# Redesigning an antibody against an Nlp-family regulator

The surface this antibody Fv covers is a patch of helices and loops, with both charged and nonpolar side chains, on an Nlp-family transcriptional regulator from Rhodospirillales. All structures and binding effects here are computed, not measured.

Target, possibly one domain of the protein: MALANQHPEDVKAAVRKTGITLTALGIRAGIPGATVRKCLYTPCPKGNRVVADYLGLDLFALWPEWYDRDGNRLSSRSRKTSAARSAGHRQKAAAA

Starting antibody: VH: EVQLVESGGGLVQPGKSLKLSCEASGFTFSNNAMHWVRQAPGRGLESVAYINYDGSNTKYADAVKGRFTVSRDNAKNLLFLQMNILKSEDTAMYYCARHSAGLAYWGQGTMVTVSS VL: DIQMTQSPSSLPASLGDRVTINCQASQDVLGMLNWYQQKPGKAPKLLIYYANNLNDGVPSRFSGSGSGRDSSFTISSLESEDIGSYYCQQSNGLLYTFGPGTKLEIK

Computed backbone of the complex, before any changes:
């Protein structure tokens, strides 16, 4: 069974339904709004944690292609239940 | 291995205070949100509190809002639950649990008995 | 707050039976519903996460399904070690909530 990342528009909508913008969320967390937006498309642990925490969801719930069940960044060699169908951004996290 | 060990439970009188601790090991505590969950004797599970990875966001069950405070010390791998103005209905086994896809990691609990 | 209901509250069953426990949330939980087993005197054990995923080490006779507000948990063939209480729990809200539980007993 393959798990896929939430679509960026679904994540944006989830945040907006709580009454704030992604920019406001960035200000609250002390990170640029651009970082909050970009983290929906590519792994960015700081932005990803801010969004997940705000929504009350773990990183795996939102981005199972990028994080394991414990919230650790996946490497290209340590993918677990993530299918090979996901976009290949894992090289950016190889140093982690 | 992930380990969570609660402590600080005991017998207290109504209206008094008690502070619970949970010591975490085997994972990077500061990367993980945490939960307190309780269970009254013979009853079901009830979530008490949530705290995010750095303590900047907390949530509470309605039954404990204004009386309980969850906090954490990431340098010491400790999670806390300060319980004020205790009531008999707060009598329960209190568990800490690590936030993950489903709550997969639980301590063994510490018992709190509130009785006159 | 998301309220959870669970049925039945008590379930006597015979070894080898197929048993099903149902759970309903007060609003859509987007498949973020989990199932736990609890033995007396022990912490709960996660069996199923996100509606239909088996946690590591959980036997294949356990399964889950669900969509929207509704979820079910099934044991395909009851074994004696399955006695205990079962809880559903939603993880789509800001504060997680549990169902009231189902006590599974061998009759």
């Amino acid at each position: 069974m393959a798990l896929a990342n939430q679509h960026p528009e679904d994540v944006k909508a989830a945040v907006r339904k709580t009454g704030i913008t992604l920019t406001a969320l960035g200000i609250r967390a002390g990170i640029p709004g651009a970082t909050v937006r970009k983290c929906l498309y590519t792994p960015c642990p700081k932005g990803n944690r801010v969004v997940a925490d705000y929504l009350g969801l773990d990183l795996f719930a939102l981005w199972p292609e990028w994080y394991d069940r414990d919230g650790n960044r996946l490497s290209s060699r340590s993918r677990k239940t993530s299918a090979a169908r996901s976009a290949g951004h894992r090289q950016k996290a190889a140093a982690a | 291995e992930v380990q969570l060990v609660e402590s600080g439970g005991g017998l207290v009188q109504p209206g008094k205070s008690l502070k619970l601790s949970c010591e975490a090991s085997g994972f990077t505590f500061s990367n993980n949100a945490m939960h307190w969950v309780r269970q009254a004797p013979g009853r079901g599970l009830e979530s008490v509190a949530y705290i995010n990875y750095d303590g900047s966001n907390t949530k509470y069950a309605d039954a404990v809002k204004g009386r309980f405070t969850v906090s954490r010390d990431n340098a010491k791998n400790l999670l806390f639950l300060q319980m004020n103005i205790l009531k008999s209905e707060d009598t329960a086994m209190y568990y800490c649990a690590r936030h993950s896809a489903g709550l997969a990691y639980w301590g063994q609990g510490t018992m709190v008995t509130v009785s006159s | 707050d998301i309220q959870m209901t669970q049925s039945p509250s008590s379930l006597p069953a015979s070894l080898g039976d197929r048993v099903t426990i149902n759970c309903q949330a007060s609003q859509d939980v987007l498949g973020m519903l989990n199932w736990y087993q609890q033995k007396p005197g022990k912490a709960p054990k996660l069996l199923i996460y996100y509606a239909n995923n088996l946690n590591d080490g959980v036997p294949s006779r356990f399964s889950g399904s669900g969509s929207g507000r509704d979820s079910s948990f099934t044991i395909s063939s009851l074994e004696s070690e399955d006695i205990g209480s079962y809880y559903c729990q939603q993880s789509n809200g800001l504060l997680y909530t549990f169902g009231p539980g189902t006590k599974l007993e061998i009759k």

Residues are numbered sequentially along each chain, not by an antibody scheme. Each variant is built on and compared with the best design so far, and its changes are kept only where stated.

## Light-chain Y50->N

What happens when this CDR-L2 tyrosine becomes asparagine? The change is predicted to impair binding. The tyrosine hydrogen-bonds to target D58 and rests against A61, whereas the variant has no reliable pose. Asparagine probably lacks the reach and surface to do both jobs.

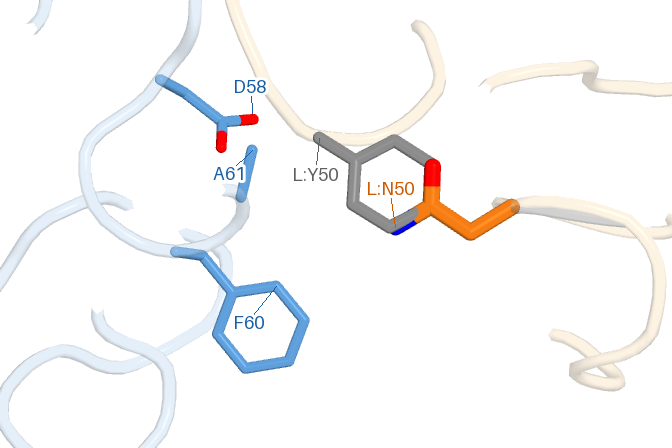
Light-chain Y50->N overlaid on the earlier pose near target D58, F60 and A61, with the old side chain gray, the new orange and target residues blue. Throughout, dashed lines are the polar contacts of just the one model drawn; only those that persist from model to model count as bonds in the text.

## Heavy-chain A101->L

How does leucine fare at this CDR-H3 position? It brings a predicted loss. Alanine lies against target F60 while its backbone hydrogen-bonds to D58. With leucine the complex cannot be placed confidently, suggesting little spare room here.

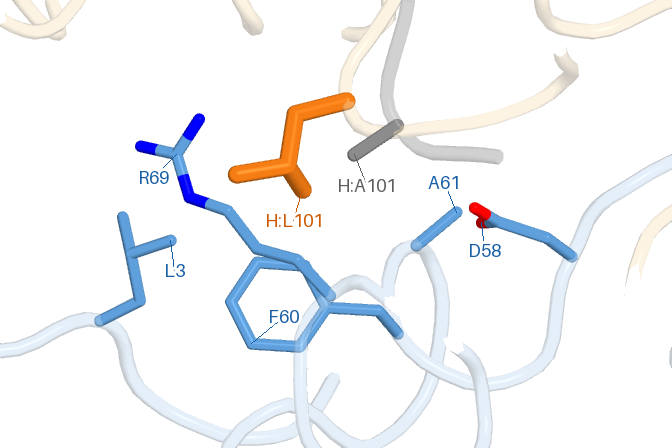
Heavy-chain A101->L near target D58, F60 and R69.

## Heavy-chain N52->S/S100->K

What follows from serine in CDR-H2 and lysine in CDR-H3? The pair is predicted to diminish binding, and the pose becomes uncertain. N52 hydrogen-bonds to target D53, which serine may not reach. S100 grazes target D58 and R69, where lysine could be cramped or repelled by the arginine. Either change could be responsible.

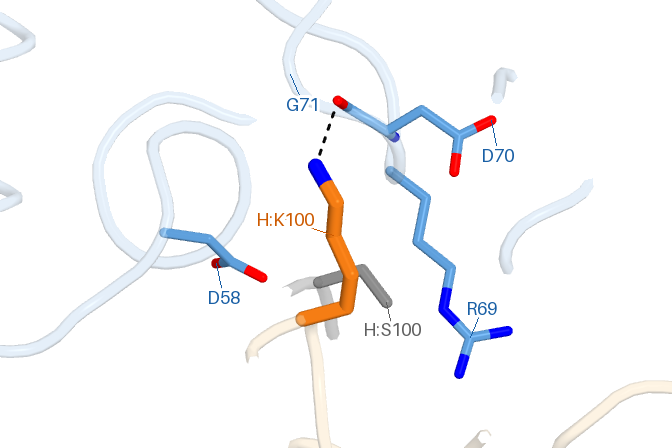
Heavy-chain S100->K near target D58, R69 and D70.

## Heavy-chain N32->Y/N57->T

What if these asparagines in CDR-H1 and CDR-H2 are replaced together? The result is a predicted loss, with no dependable pose. N32 only brushes target D70, and N57 only brushes D53, so these faint contacts do not explain it.

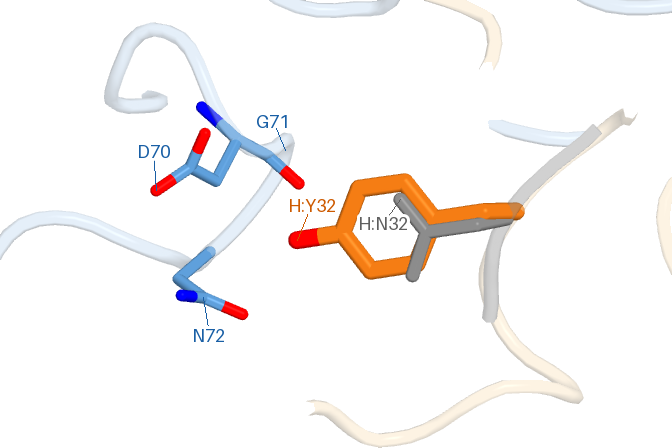
Heavy-chain N32->Y overlaid on the earlier pose near target D70, G71 and N72.

## Heavy-chain H99->N/light-chain L30->S

How do smaller residues in CDR-H3 and CDR-L1 compare? They are predicted to improve binding, and both are kept. Histidine presses against target D58, while asparagine just skims it; light-chain position 30 has no lasting contact either way.

Heavy-chain S100 gains a hydrogen bond to the target's R69 backbone, although heavy-chain Y50 loses its bond to D53 and light-chain M32 leaves L57. CDR-H3 may settle better, but neither change is tested alone.

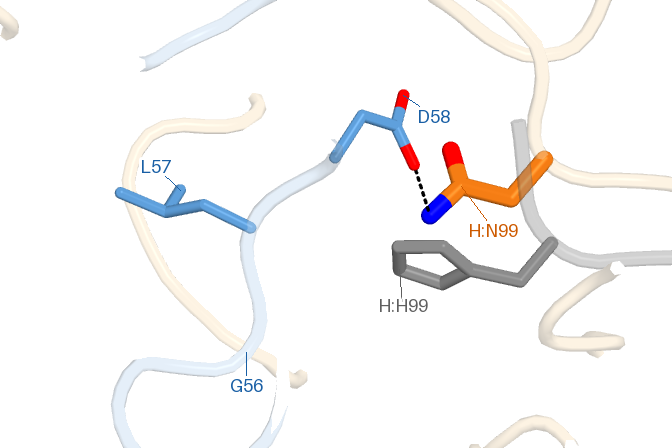
Heavy-chain H99->N near target G56, L57 and D58.

## Heavy-chain S100->E/light-chain N52->Y

What do glutamate in CDR-H3 and tyrosine in CDR-L2 bring? A large predicted loss follows, and the pose is no longer trustworthy. Light-chain N52 has no regular contact, but S100 bonds to the target's R69 backbone. Glutamate, longer and negative near target D58 and D70, is the likelier cause.

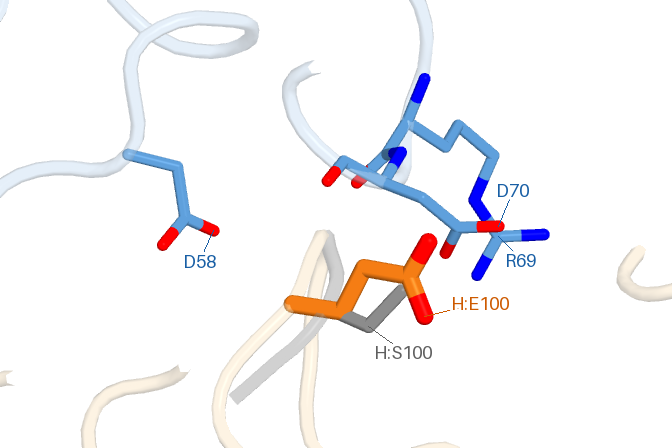
Heavy-chain S100->E overlaid on the earlier pose near target D58, R69 and D70.

## Light-chain D56->E/S91->A

What is the effect of these conservative changes in CDR-L2 and CDR-L3? Predicted binding is essentially unchanged. The pose shifts, but position 56 still only grazes target R69, and position 91 only grazes L57. Both appear peripheral.

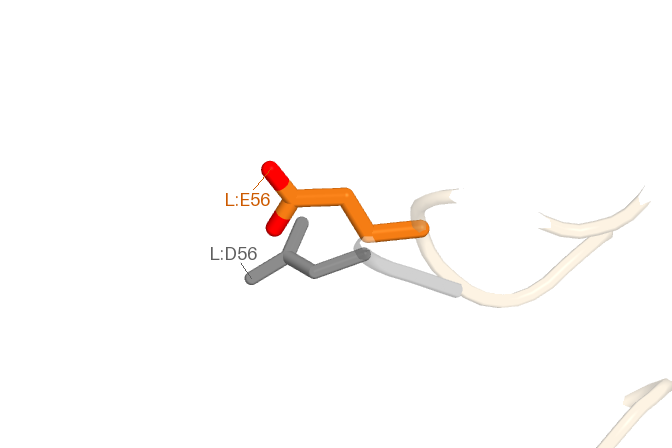
Light-chain D56->E, with no target residue close enough to draw.

## Heavy-chain Y53->W/light-chain N52->M

How do tryptophan in CDR-H2 and methionine in CDR-L2 perform? They leave predicted binding about level. Tyrosine lies against target R49 and D53; tryptophan retains only R49. Light-chain position 52 still makes no lasting contact. An aromatic face against the arginine may be what matters.

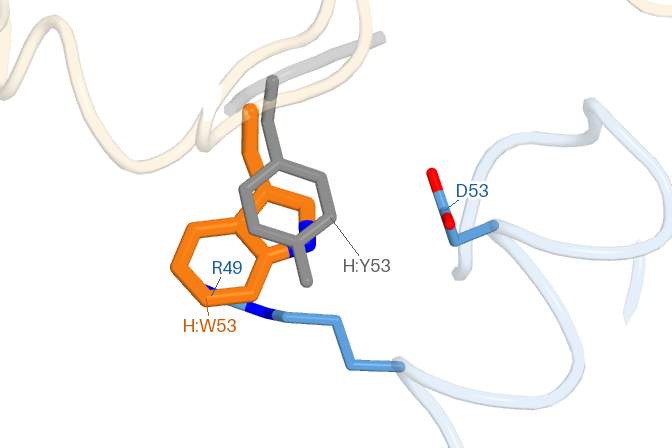
Heavy-chain Y53->W near target R49 and D53.

## Heavy-chain N52->L/light-chain Y50->M

What happens with nonpolar replacements in CDR-H2 and CDR-L2? They are predicted to impair binding severely, leaving no credible pose. Leucine cannot reproduce the asparagine's hydrogen bond to target D53, and methionine lacks the ring that now sits against target F60 and A61. Both could contribute.

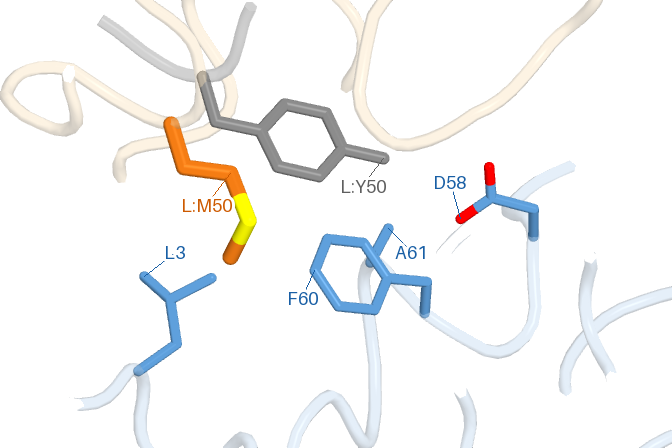
Light-chain Y50->M near target L3, D58, F60 and A61.

## Heavy-chain S100->I

How does isoleucine alone fare in CDR-H3? The predicted loss is large, and the binding mode becomes unclear. Serine hydrogen-bonds to the target's R69 backbone. A branched hydrocarbon offers no hydroxyl and probably crowds this polar site.

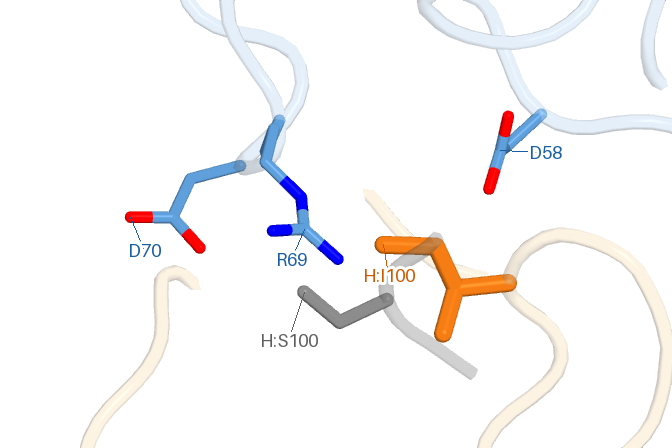
Heavy-chain S100->I near target D58, R69 and D70.

## Heavy-chain S100->Q

What about glutamine at the same position? It is predicted to diminish binding. The residue keeps a hydrogen bond from its own backbone to target R69, leans on R69 and bonds to D70. However, serine's bond to the R69 backbone disappears and the pose shifts. Every replacement tried here is larger than serine, so size may matter as well as polarity.

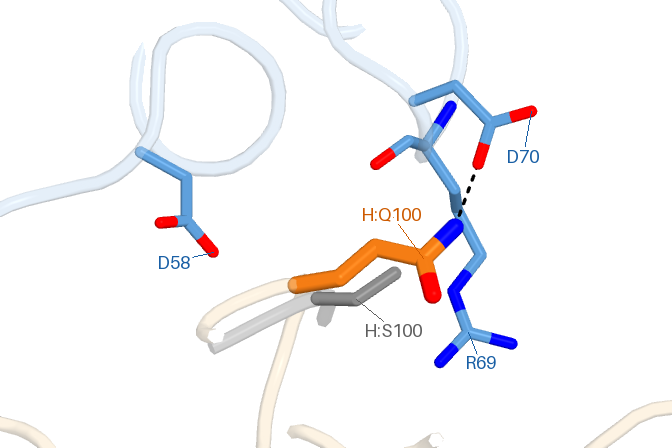
Heavy-chain S100->Q near target D58, R69 and D70.

## Heavy-chain N52->Y/Y53->R

What comes of changing these CDR-H2 neighbors together? The outcome is a predicted loss. Like asparagine, Y52 bonds to target D53, and it also reaches the A52 and D53 backbone, G56 and L57. R53 trades the tyrosine's ring contacts for a salt bridge to D53, but lies against the like-charged target R49.

The pose moves: heavy-chain A101 loses its bond to D58, and light-chain Y50 leaves A61 and meets L3. Repulsion and displacement may outweigh the new bonds.

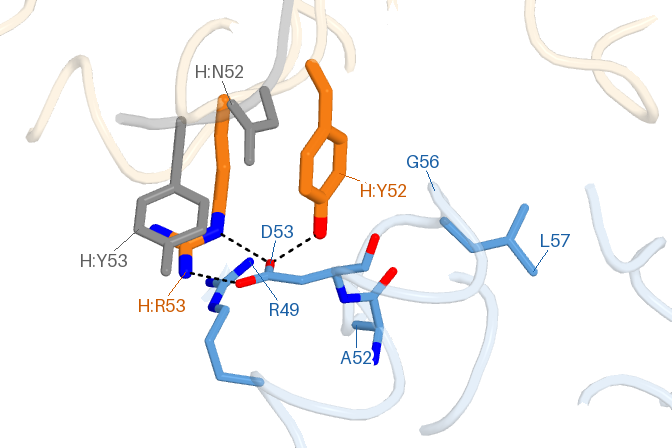
Heavy-chain N52->Y/Y53->R near target R49, D53, G56 and L57.

## Heavy-chain N32->L

What does leucine do at this CDR-H1 position? It is predicted to boost binding greatly, and it is kept. The asparagine has no consistent contact in the best design so far, whereas leucine nestles against target D70.

Heavy-chain N31 gains hydrogen bonds to target R49 and the D70 backbone, and S100 gains one to D58. Leucine plausibly fills a gap and steadies its polar neighbors. The earlier tyrosine may have been too bulky, though it came with a second change.

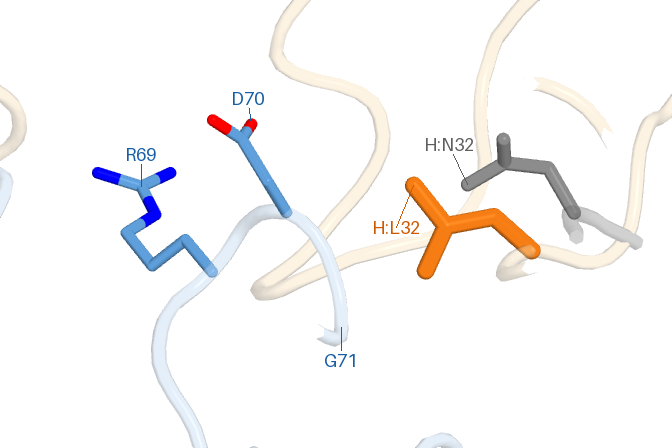
Heavy-chain N32->L near target R69, D70 and G71.

## Heavy-chain N31->R/A104->S

How do arginine in CDR-H1 and serine in CDR-H3 compare? Together they are predicted to impair binding. Arginine retains the asparagine's bonds to target R49 and N72, but gives up the D70 backbone and G71 and brings positive charge near R49. Position 104 merely brushes target R69 in both forms.

Heavy-chain S100 gains a bond to R69 but loses D58, and R98 loses its bond to the R69 backbone. The arginine seems the likelier cause.

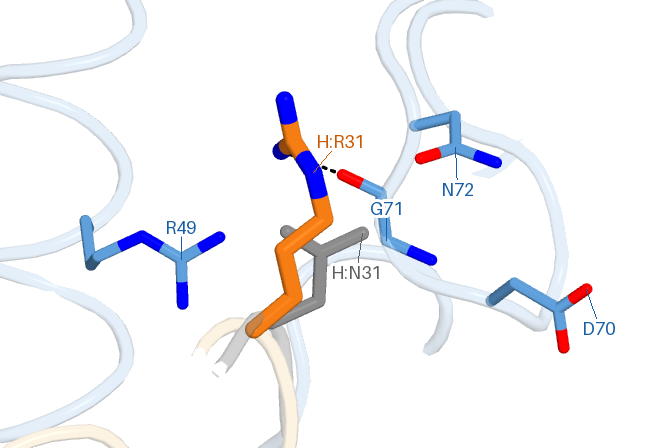
Heavy-chain N31->R near target R49, D70, G71 and N72.

## Heavy-chain Y53->L/A101->S

What follows from leucine in CDR-H2 and serine in CDR-H3? They are predicted to diminish binding sharply. Leucine touches target D53 instead of the tyrosine's R49. Serine still bonds to target D58 and R69, but loses alanine's contact with F60.

The pose shifts, heavy-chain D54 approaches the like-charged target D53, and N31 and R98 lose hydrogen bonds. Either lost packing contact could start this rearrangement.

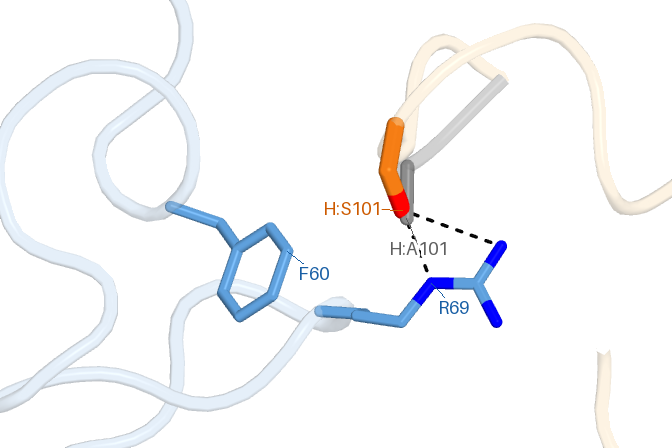
Heavy-chain A101->S near target F60 and R69, with the old binder overlaid on the new pose.

## Heavy-chain N57->F/light-chain Y49->I

What if CDR-H2 gains a ring while the light-chain framework loses one? There is a large predicted loss, with no convincing pose. N57 only skims target D53, while Y49 lies against R69. Isoleucine may be a poor substitute for that flat face, though phenylalanine could also interfere.

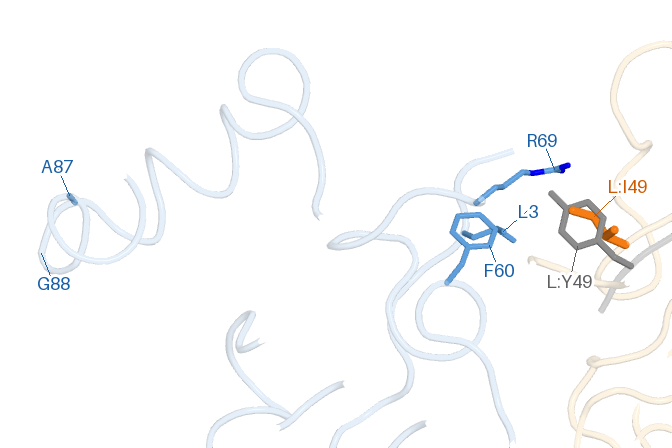
Light-chain Y49->I near target L3, F60 and R69.

## Heavy-chain N57->I/light-chain L94->N

How do isoleucine in CDR-H2 and asparagine in CDR-L3 fare? The pair yields a predicted gain and is kept. I57 fits against target D53, which asparagine only brushed, while N94 loosens the leucine's contact with target G56.

Heavy-chain N99 gains a hydrogen bond to target D58 as S100 loses one, and N52 stops pressing on D53. The isoleucine's packing may help, but the credit cannot be divided.

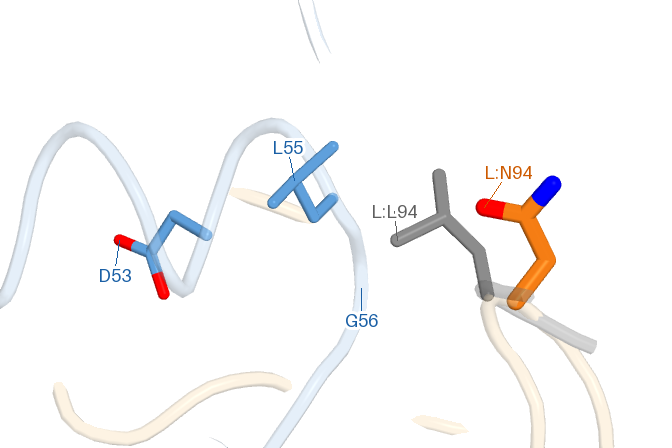
Light-chain L94->N near target D53, L55 and G56.

## Light-chain Y49->D/G93->L

What do aspartate in the framework and leucine in CDR-L3 bring? They are predicted to impair binding heavily, and no reliable pose emerges. Aspartate could complement target R69 in charge, but removes the ring that supports it. G93 grazes target L55, G56 and L57, where leucine might not fit. Neither explanation is isolated.

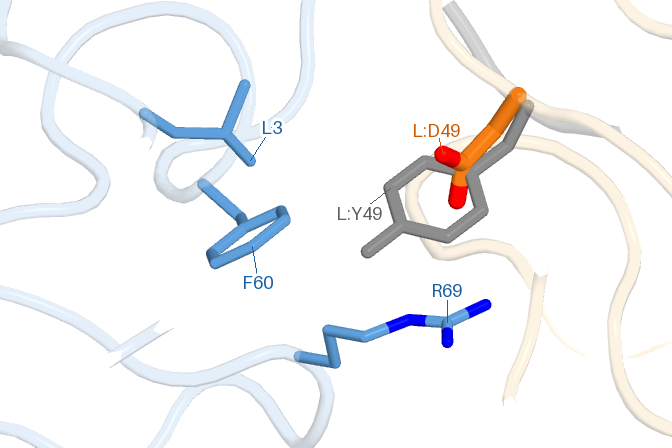
Light-chain Y49->D overlaid on the earlier pose near target L3, F60 and R69.

## The resulting design

The best design overall carries heavy-chain N32->L/N57->I/H99->N and light-chain L30->S/L94->N. It shows a large predicted gain over the start, with a confidently modelled interface.

Final antibody: VH: EVQLVESGGGLVQPGKSLKLSCEASGFTFSNLAMHWVRQAPGRGLESVAYINYDGSITKYADAVKGRFTVSRDNAKNLLFLQMNILKSEDTAMYYCARNSAGLAYWGQGTMVTVSS VL: DIQMTQSPSSLPASLGDRVTINCQASQDVSGMLNWYQQKPGKAPKLLIYYANNLNDGVPSRFSGSGSGRDSSFTISSLESEDIGSYYCQQSNGNLYTFGPGTKLEIK

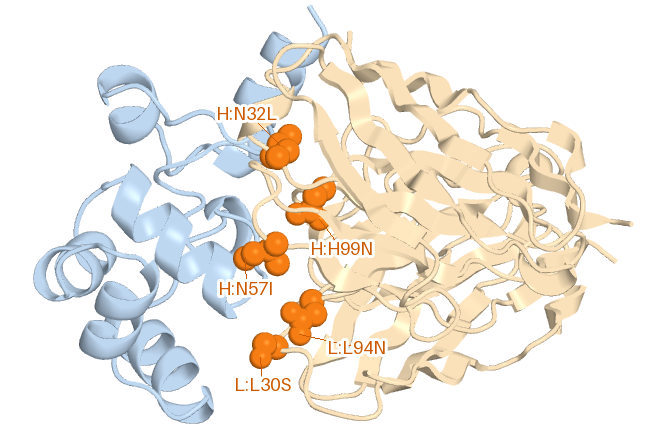
The whole final complex, with the target pale blue, the binder pale orange and side chains that differ from the start as orange spheres.

## What this target wants

Along target D58, F60 and R69, the predictions favor a compact heavy-chain CDR-H3: N99 bonding to D58, small polar S100 bonding to the R69 backbone, and A101 against F60. Beside target D70, they favor heavy-chain L32, the clearest single gain, with R98 forming a salt bridge and neutral N31 bonding to the D70–N72 loop.

On the helix bearing target R49 and D53, the favored heavy-chain residues are asparagine at 52, an aromatic at 53 and possibly isoleucine at 57. Light-chain tyrosines complete the interface, Y49 against target R69 and Y50 against F60 and A61, while light-chain N55 bonds to R69.

The predictions argue against enlarging heavy-chain 100 or 101 and against removing the ring at light-chain 50. More tentatively, since the evidence comes from paired changes, they also disfavor losing the ring at light-chain 49 or placing positive charge beside target R49.